The target is a type II toxin-antitoxin system RelE/ParE family toxin from Verrucomicrobiaceae.

Target sequence: MLPSASLGKPPRPAWRRSLEDETGPPLPRALCDADDAKRWYDHCDEGLGSEFLRSVDECLGRIRRDPGRYRLFKPPYRKTLLRRFPYQVVYEERGESIWVLAVFHSSRDPKQLANRMR

Starting binder sequence: QLSEEEEDELYEALGKLTTEILRFLKENKKKGKLSKKEIKKELDKKVDKFAKKYGKKIKKLIKKNGKEFLELIQ

In silico complex, binder last:
């Protein structure tokens, strides 16, 4: 008997629902970004990955509430910063939807985002 | 408050600082010589030392943000 299986399927974590719901369409690269960072932080210090994901969720909430508030990264893309972690969320508004392009470390070369941009 | 250039400088610095912090944690996990309290004390010194490389405004923010990051560490 698996303890978690006896309760049915667990809901998706809040940070994943935020990425999926705020953007509507799939965001596999941004989801992978967040999951990779989470695993890396957990490897460094148990529980730190969960704190990282809470910061991502908080950031996505800020974007949803006022998507035009944050500075332009490279038009039409905007970016904002996570609290407490040196990461950036790059996104754009497409009509009434928000598309999250990336969740990436501030020390990484931004040229790595070029192949994600239109 | 912060210019875009100052913000970019700050977050690049925090990226480097947090990487140093995490390397120290990884090394200490393997050796196991320091207590959690001693580890945090040493990391606090590292934040202060790292911040000295920057001008007054950015130094203050590096210390603030760096020490907030340390509060997340188990």
């Amino acid at each position: 008997m698996l303890p978690s299986a006896s309760l049915g399927k667990p809901p998706r974590p809040a940070w994943r629902r935020s990425l999926e719901d705020e953007t509507g369409p799939p965001l596999p690269r941004a989801l992978c970004d967040a999951d990779d960072a989470k695993r890396w932080y957990d490897h460094c210090d148990e529980g730190l990955g969960s704190e990282f994901l809470r910061s991502v969720d908080e950031c996505l909430g800020r974007i949803r509430r006022d998507p035009g508030r944050y500075r332009l990264f490279k038009p039409p893309y905007r970016k904002t910063l996570l609290r407490r972690f040196p990461y950036q969320v790059v996104y754009e508004e497409r009509g009434e939807s928000i598309w999250v392009l990336a969740v990436f470390h501030s020390s990484r070369d931004p040229k790595q985002l070029a192949n994600r941009m239109r | 408050q912060l210019s875009e250039e100052e913000e970019d400088e700050l977050y690049e610095a925090l990226g480097k600082l947090t990487t140093e912090i995490l390397r120290f944690l990884k090394e200490n996990k393997k050796k196991g010589k320091l207590s959690k309290k001693e580890i945090k004390k040493e990391l606090d010194k590292k934040v202060d030392k790292f911040a000295k490389k920057y001008g007054k405004k950015i130094k203050k923010l590096i210390k603030k943000n760096g020490k907030e990051f340390l509060e997340l560490i188990q």

Every structure and every change in binding described here is a computational prediction, and none has been confirmed by measurement.

## L14I and I73V

What happens if the starting binder takes L14I in its first helix and I73V near its C-terminus? Predicted affinity is much lower. I14 rests more fully against target P86, while V73, like the isoleucine, only grazes target D45. Elsewhere, binder D8 loses its salt bridge to target R71 and binder L72 leaves target L48. These losses may outweigh the closer fit, though neither substitution can be singled out. The starting design remains the running best.

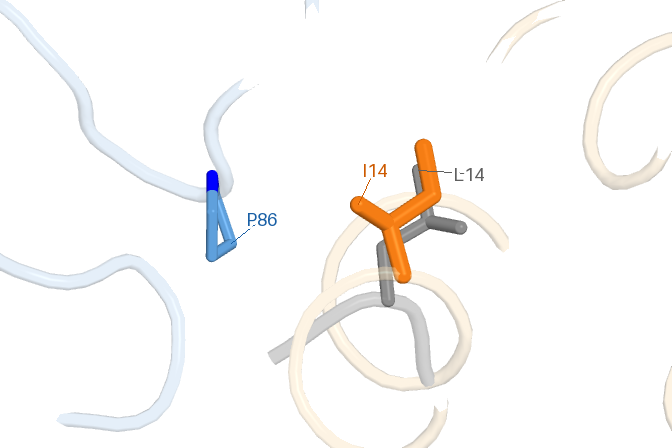
L14I beside target P86, with the old side chain gray, the new one orange and the target's residues blue. These views use one predicted model apiece and draw its polar contacts as dashes; some don't hold up in repeat predictions, and the text doesn't count them.

## E7G and L72F

Can the binder accommodate E7G in the first helix together with L72F in the third? The calculation strongly disfavors this mutant and cannot place it reliably on the target. E7 had paired with target R71 and leaned against L81, which glycine cannot do. L72 had nestled among target L48, E51, R84 and F85, where a ring may fit poorly. Either could be responsible.

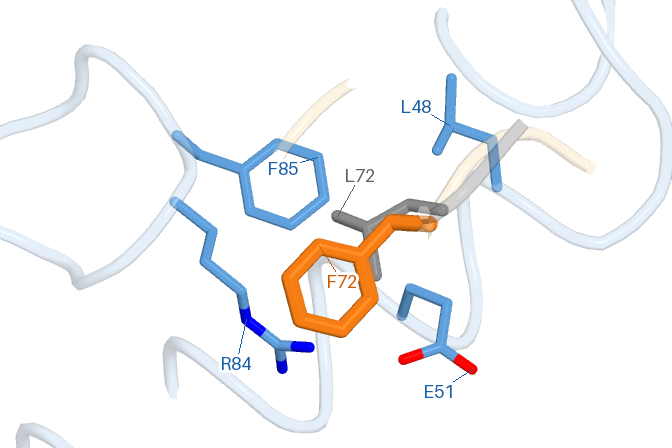
L72F among target L48, E51, R84 and F85, with the mutant overlaid on the earlier design's pose.

## D8Y and L22M

How does the first helix respond to D8Y and L22M? The pair is predicted to impair binding greatly. M22 keeps leucine's contacts with target W40, Y41 and C44 and also reaches L48. Y8, however, finds no lasting partner, whereas aspartate formed salt bridges with target R71 and K79. Losing that charge pairing is the likelier cause.

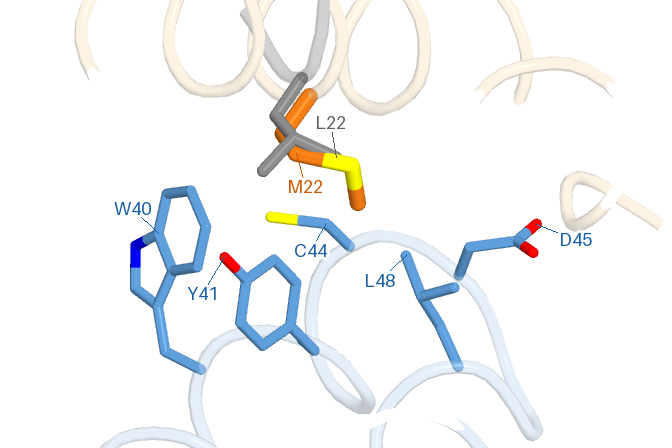
L22M with target W40, Y41, C44, D45 and L48.

## E7Q and F69V

What about E7Q combined with F69V in the third helix? Predicted affinity falls sharply, and no dependable bound arrangement emerges. Glutamine has roughly glutamate's shape but lacks the charge that attracts target R71. Valine is probably too short to replace a ring that lay against target Y41 and F85. Their separate costs are unknown.

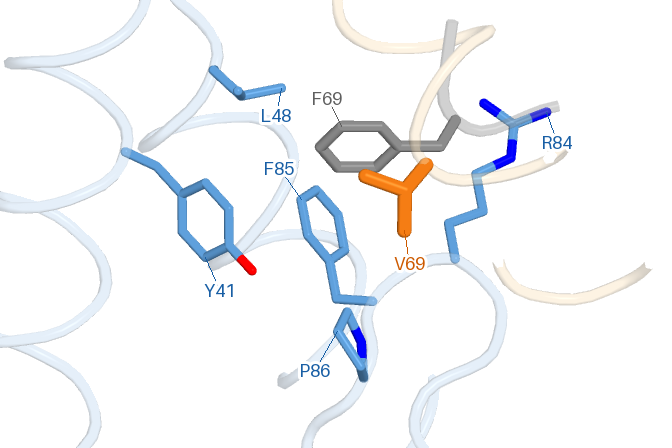
F69V with target Y41, L48, R84, F85 and P86.

## L14M

Does L14M on its own make a difference? Predicted affinity is essentially unchanged. Methionine brushes target P86 as lightly as leucine did, so exchanging one hydrophobic side chain for another appears to matter little here. The starting design stays the running best.

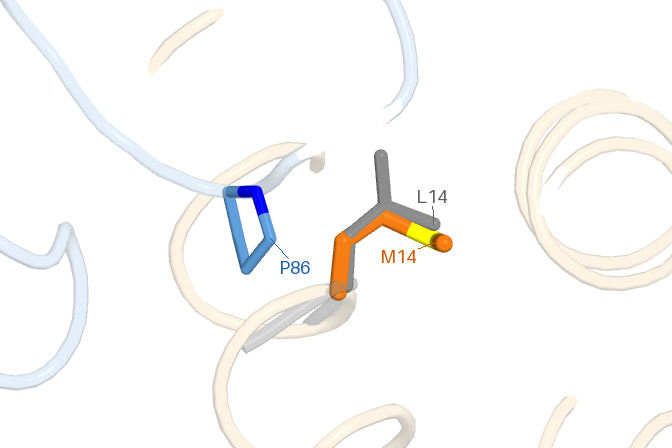
L14M next to target P86.

## E7D and Y11R

Suppose the first helix receives E7D and Y11R: what follows? This mutant is heavily disfavored by the calculation, which finds no convincing way to dock it. Y11 had covered target L81 and P86 and hydrogen-bonded to the backbone of L82. Arginine brings a charge to that largely nonpolar patch, while the shorter D7 may struggle to reach target R71. Both are plausible costs.

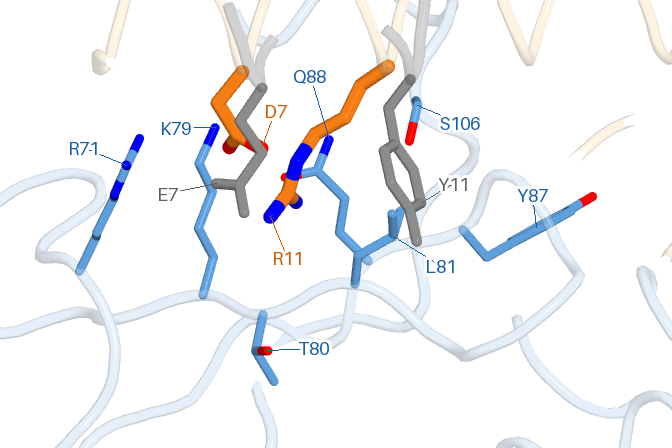
Y11R and E7D with target R71, K79, T80, L81, Y87, Q88 and S106.

## Y11F

What does Y11F, the removal of a single hydroxyl, do? It is predicted to improve binding. The hydrogen bond to the target's L82 backbone disappears, as does the salt bridge from binder D8 to target K79. Yet the ring keeps target L81 and P86 and now also meets Y87, Q88 and S106. Without the hydroxyl it seems to settle more snugly, and that broader packing may be worth more than the polar contacts. Y11F enters the running best.

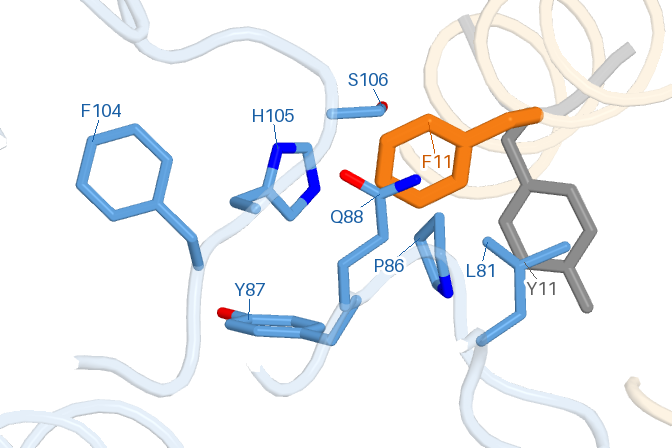
Y11F with target L81, P86, Y87, Q88, F104, H105 and S106.

## G15S and T18M

With F11 in place, how do G15S and T18M fare further along the helix? Predicted affinity drops steeply, and the mutant's position on the target becomes uncertain. G15 lay just within reach of target P86 and S106, so even serine might crowd the site. Methionine also adds length where T18 rested against P86. The two effects cannot be separated.

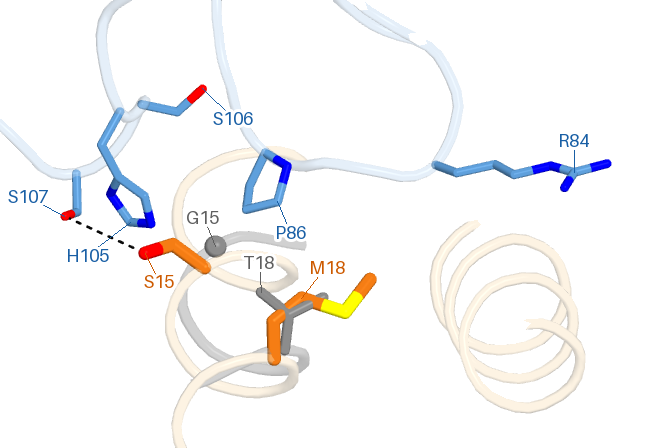
G15S and T18M with target R84, P86, H105, S106 and S107.

## D8L

Can the first helix take D8L? The calculation disfavors it. In the running best, D8 forms a salt bridge with target R71, whereas leucine makes no persistent contact. The backbone hydrogen bond to R71 also shifts from binder E4 to L2. Both shifts echo the mutant containing D8Y, suggesting that an acid here helps position the start of the helix.

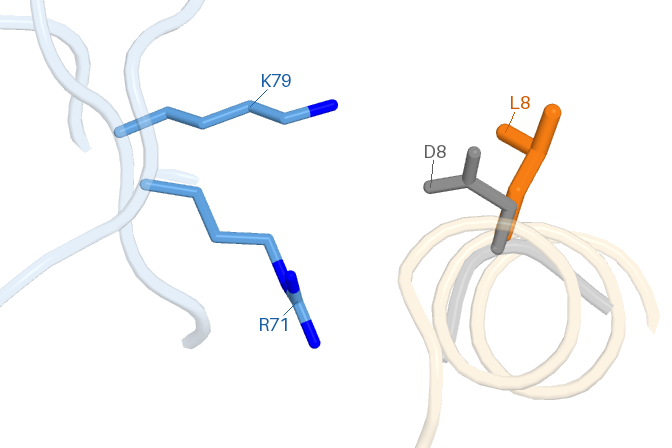
D8L near target R71 and K79.

## E7Q and G15S

What if E7Q and G15S, each seen with another partner, are combined? Binding is predicted to be severely impaired, with no trustworthy model of the complex. Q7 cannot form the salt bridge to target R71, and S15 adds bulk near target P86 and S106. Both substitutions have now appeared in different disfavored pairs, which casts suspicion on each without isolating either.

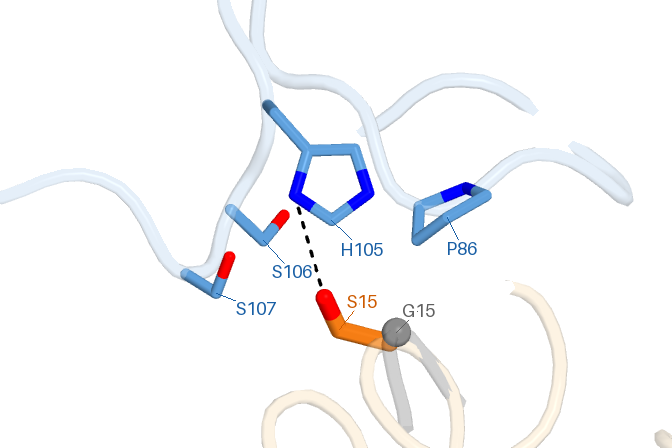
G15S with target P86, H105, S106 and S107.

## E7K and L72K

How does the binder do with two new lysines, E7K and L72K? Predicted affinity is far lower, and the calculation settles on no reliable placement. K7 puts a positive charge where glutamate paired with target R71, inviting repulsion. K72 puts another where leucine lay against target L48, E51, R84 and F85, a partly hydrophobic site. Either mismatch might be enough.

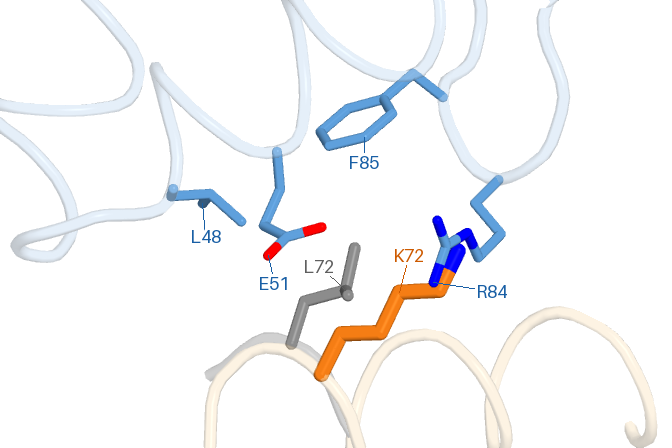
L72K among target L48, E51, R84 and F85, superimposed on the earlier design's pose.

## F11S and L14V

Will the smaller side chains of F11S and L14V serve in the first helix? The calculation disfavors them by a wide margin and leaves the binding mode unresolved. Serine cannot fill the space that F11 occupied among target L81, P86, Y87, Q88 and S106. L14 had only skimmed P86, so the missing ring is the stronger suspect, although valine's weaker preference for helices may contribute.

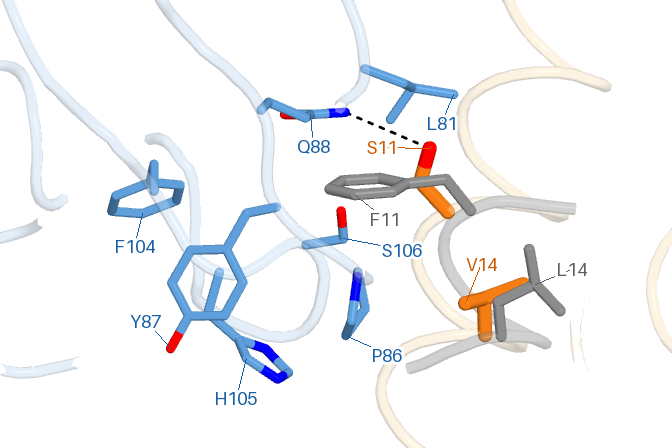
F11S and L14V with target L81, P86, Y87, Q88, F104, H105 and S106.

## L14M and L25H

What comes of pairing L14M with L25H, later in the same helix? Predicted affinity is higher. M14 still only grazes target P86, but H25 lightly meets target C44 and D45, where leucine had no stable contact. Binder D8 regains target K79, while binder K29 loses its hydrogen bond to the C44 backbone. L14M was neutral before Y11F was adopted, which points tentatively to histidine, a polar residue plausibly better suited to the neighborhood of D45. Both substitutions join the running best.

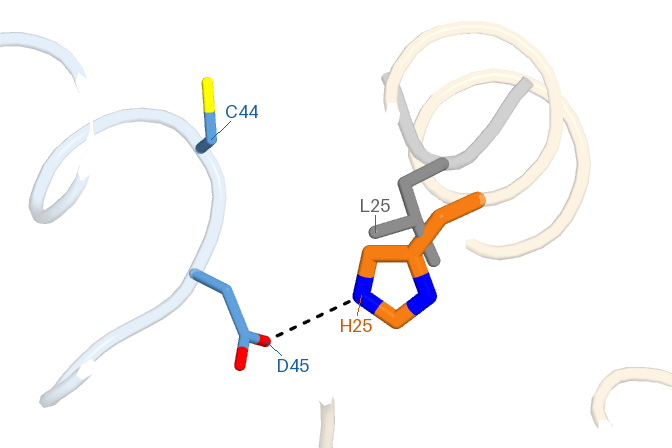
L25H beside target C44 and D45.

## E7D and L72N

Is there room for E7D alongside L72N? They are predicted to impair binding badly, and the mutant cannot be docked with any certainty. Aspartate keeps the charge but shortens the reach toward target R71 and L81. Asparagine is close to leucine in size but offers a polar amide to target L48 and F85. Keeping charge or size may not suffice, though the cost cannot be apportioned.

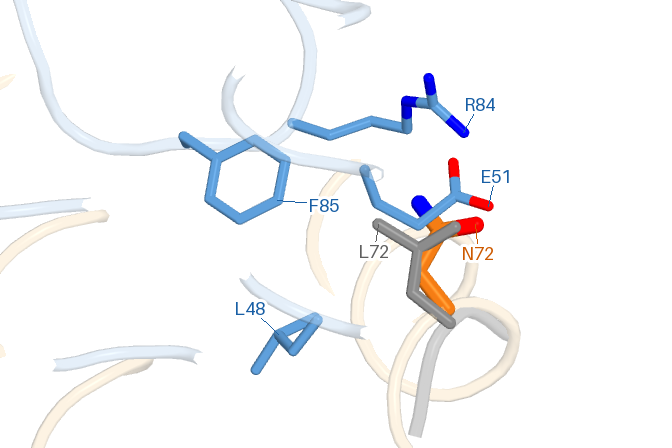
L72N with target L48, E51, R84 and F85, the mutant placed on the earlier design's pose.

## L72F

What does L72F do without a second substitution? Predicted affinity is much lower. The ring meets the same target residues as leucine: L48, E51, R84 and F85. Binder E68 even gains a salt bridge to target R84, and binder F69 reaches L48, while binder E7 slips off target L81. These contacts do not readily explain so large a drop, but the bulkier ring may nudge the whole binder out of its preferred position.

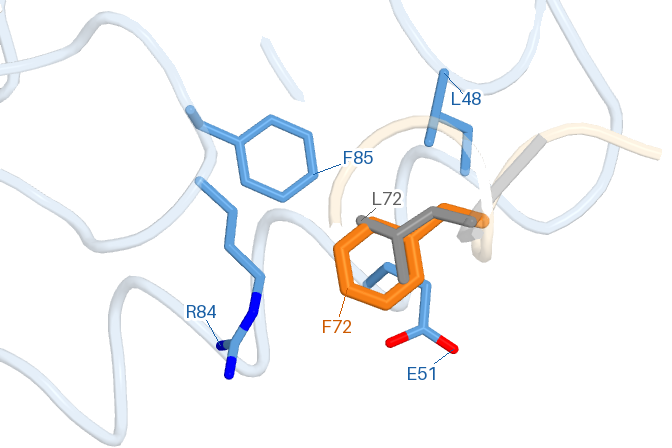
L72F amid target L48, E51, R84 and F85.

## E68K and F69M

How do the neighbors E68K and F69M affect the third helix? The mutant is strongly disfavored by the calculation. E68 lay against target R84, whereas lysine keeps no contact, perhaps repelled by the arginine. M69 touches target L48 but gives up the phenylalanine's contact with F85. Both charge reversal and loss of the ring could contribute.

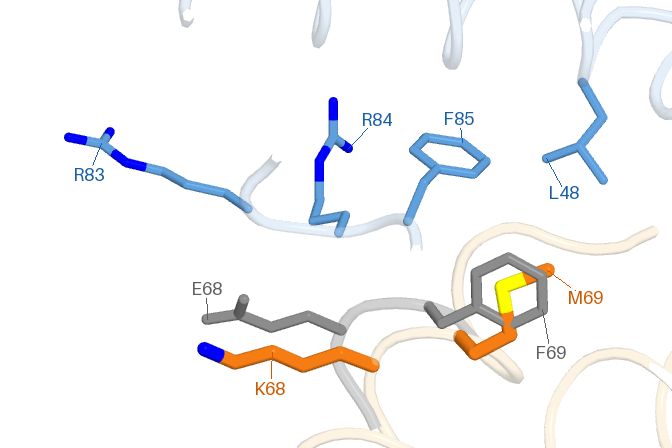
F69M and E68K with target L48, R83, R84 and F85.

## L72K

And what of L72K by itself? Predicted affinity plunges, and no credible bound arrangement remains. This substitution is therefore sufficient to upset the modelled interface. Although target E51 might seem a partner for lysine, R84 carries a like charge, and L48 and F85 are nonpolar. Taken with L72F, this suggests a site that needs both leucine's hydrophobicity and its shape.

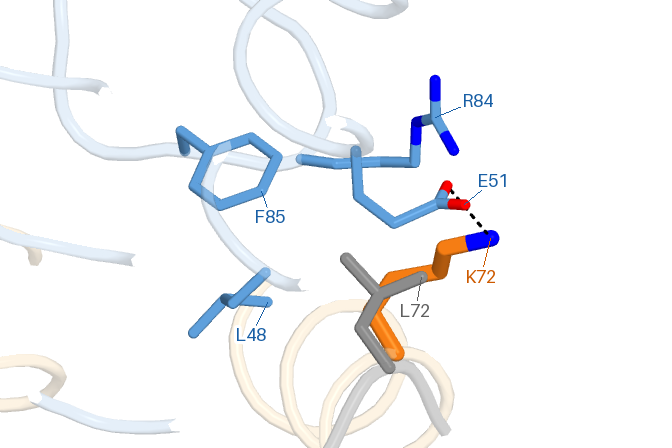
L72K with target L48, E51, R84 and F85.

## E4D and T18Q

What results from E4D and T18Q in the first helix? The calculation favors this mutant. D4 stays against target R71, trading a backbone hydrogen bond for a salt bridge. T18 touched only target P86, whereas Q18 keeps that contact, lies against Y41, and hydrogen-bonds to Y41 and the backbone of R84. Its longer, polar side chain seems suited to spanning them.

Binder M14 also settles against target F85 and P86, although binder L22 leaves Y41 and binder K64 comes near the like-charged target R83. Neither substitution can claim the gain alone, and both pass into the running best.

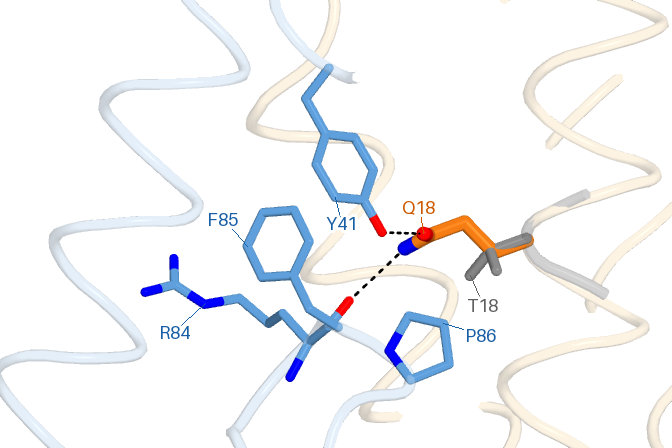
T18Q with target Y41, R84, F85 and P86.

## G66T

Does G66T in the third helix matter? It is predicted to impair binding. Neither glycine nor threonine holds a contact with the target, so the effect is presumably indirect. Binder N65 loses its hydrogen bond to the target's R84 backbone, perhaps because the branched threonine shifts the helix. Binder L22 regains target Y41, H25 hydrogen-bonds to target D45, and K64 moves away from target R83, but these apparently do not compensate. G66 is kept.

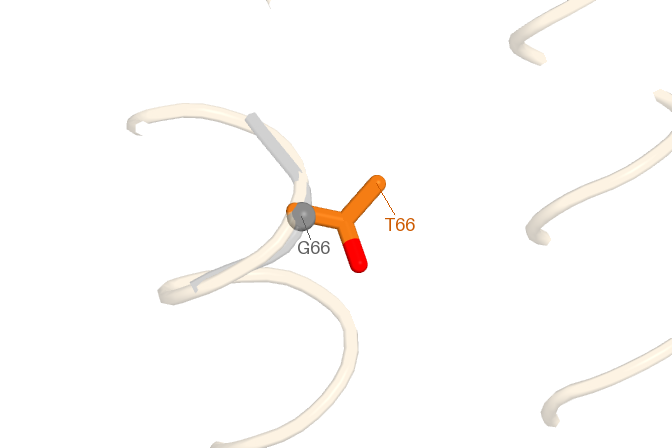
G66T, with no target residue near enough to be drawn.

## What this target wants from a binder

The best design overall carries E4D, Y11F, L14M, T18Q and L25H. Its predicted affinity is much higher than the starting design's, and its interface is modelled with confidence.

Final binder sequence: QLSDEEEDELFEAMGKLQTEILRFHKENKKKGKLSKKEIKKELDKKVDKFAKKYGKKIKKLIKKNGKEFLELIQ

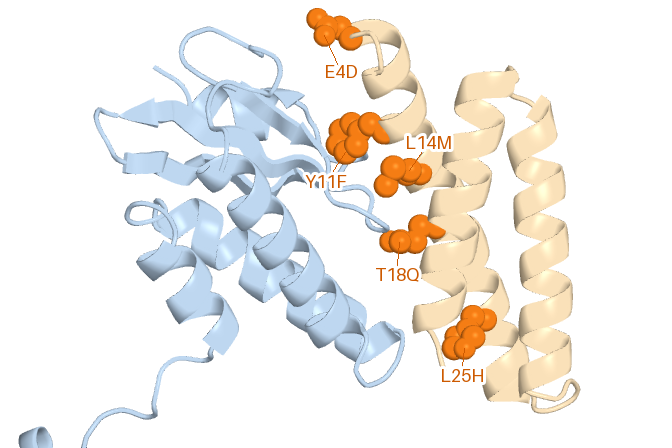
The final complex, with the target pale blue, the binder pale orange and side chains that differ from the start as orange spheres.

The predictions favor acidic side chains at binder positions 4, 7 and 8, all pairing with target R71, with D8 also reaching K79. Removing the charge at 8 is disfavored, as is every mutant that alters E7, although E7 was never changed alone.

Along the same helix, they favor phenylalanine over tyrosine at 11, against target L81, P86 and their neighbors. The best design follows this with hydrophobic M14 on target F85 and P86, a tiny G15, and Q18 hydrogen-bonding to target Y41 and the R84 backbone. Binder L22 covers target W40 and C44, while polar H25 and positive K29 meet target D45.

In the third helix, the calculation favors keeping G66, an acidic E68 beside target R83 and R84, an aromatic F69 against target L48 and F85, and especially leucine at 72. It argues against a ring or a lysine at 72 and, on the weaker evidence of paired substitutions, against small or charged residues at 11, added bulk at 15, and positive charges facing the target's arginines.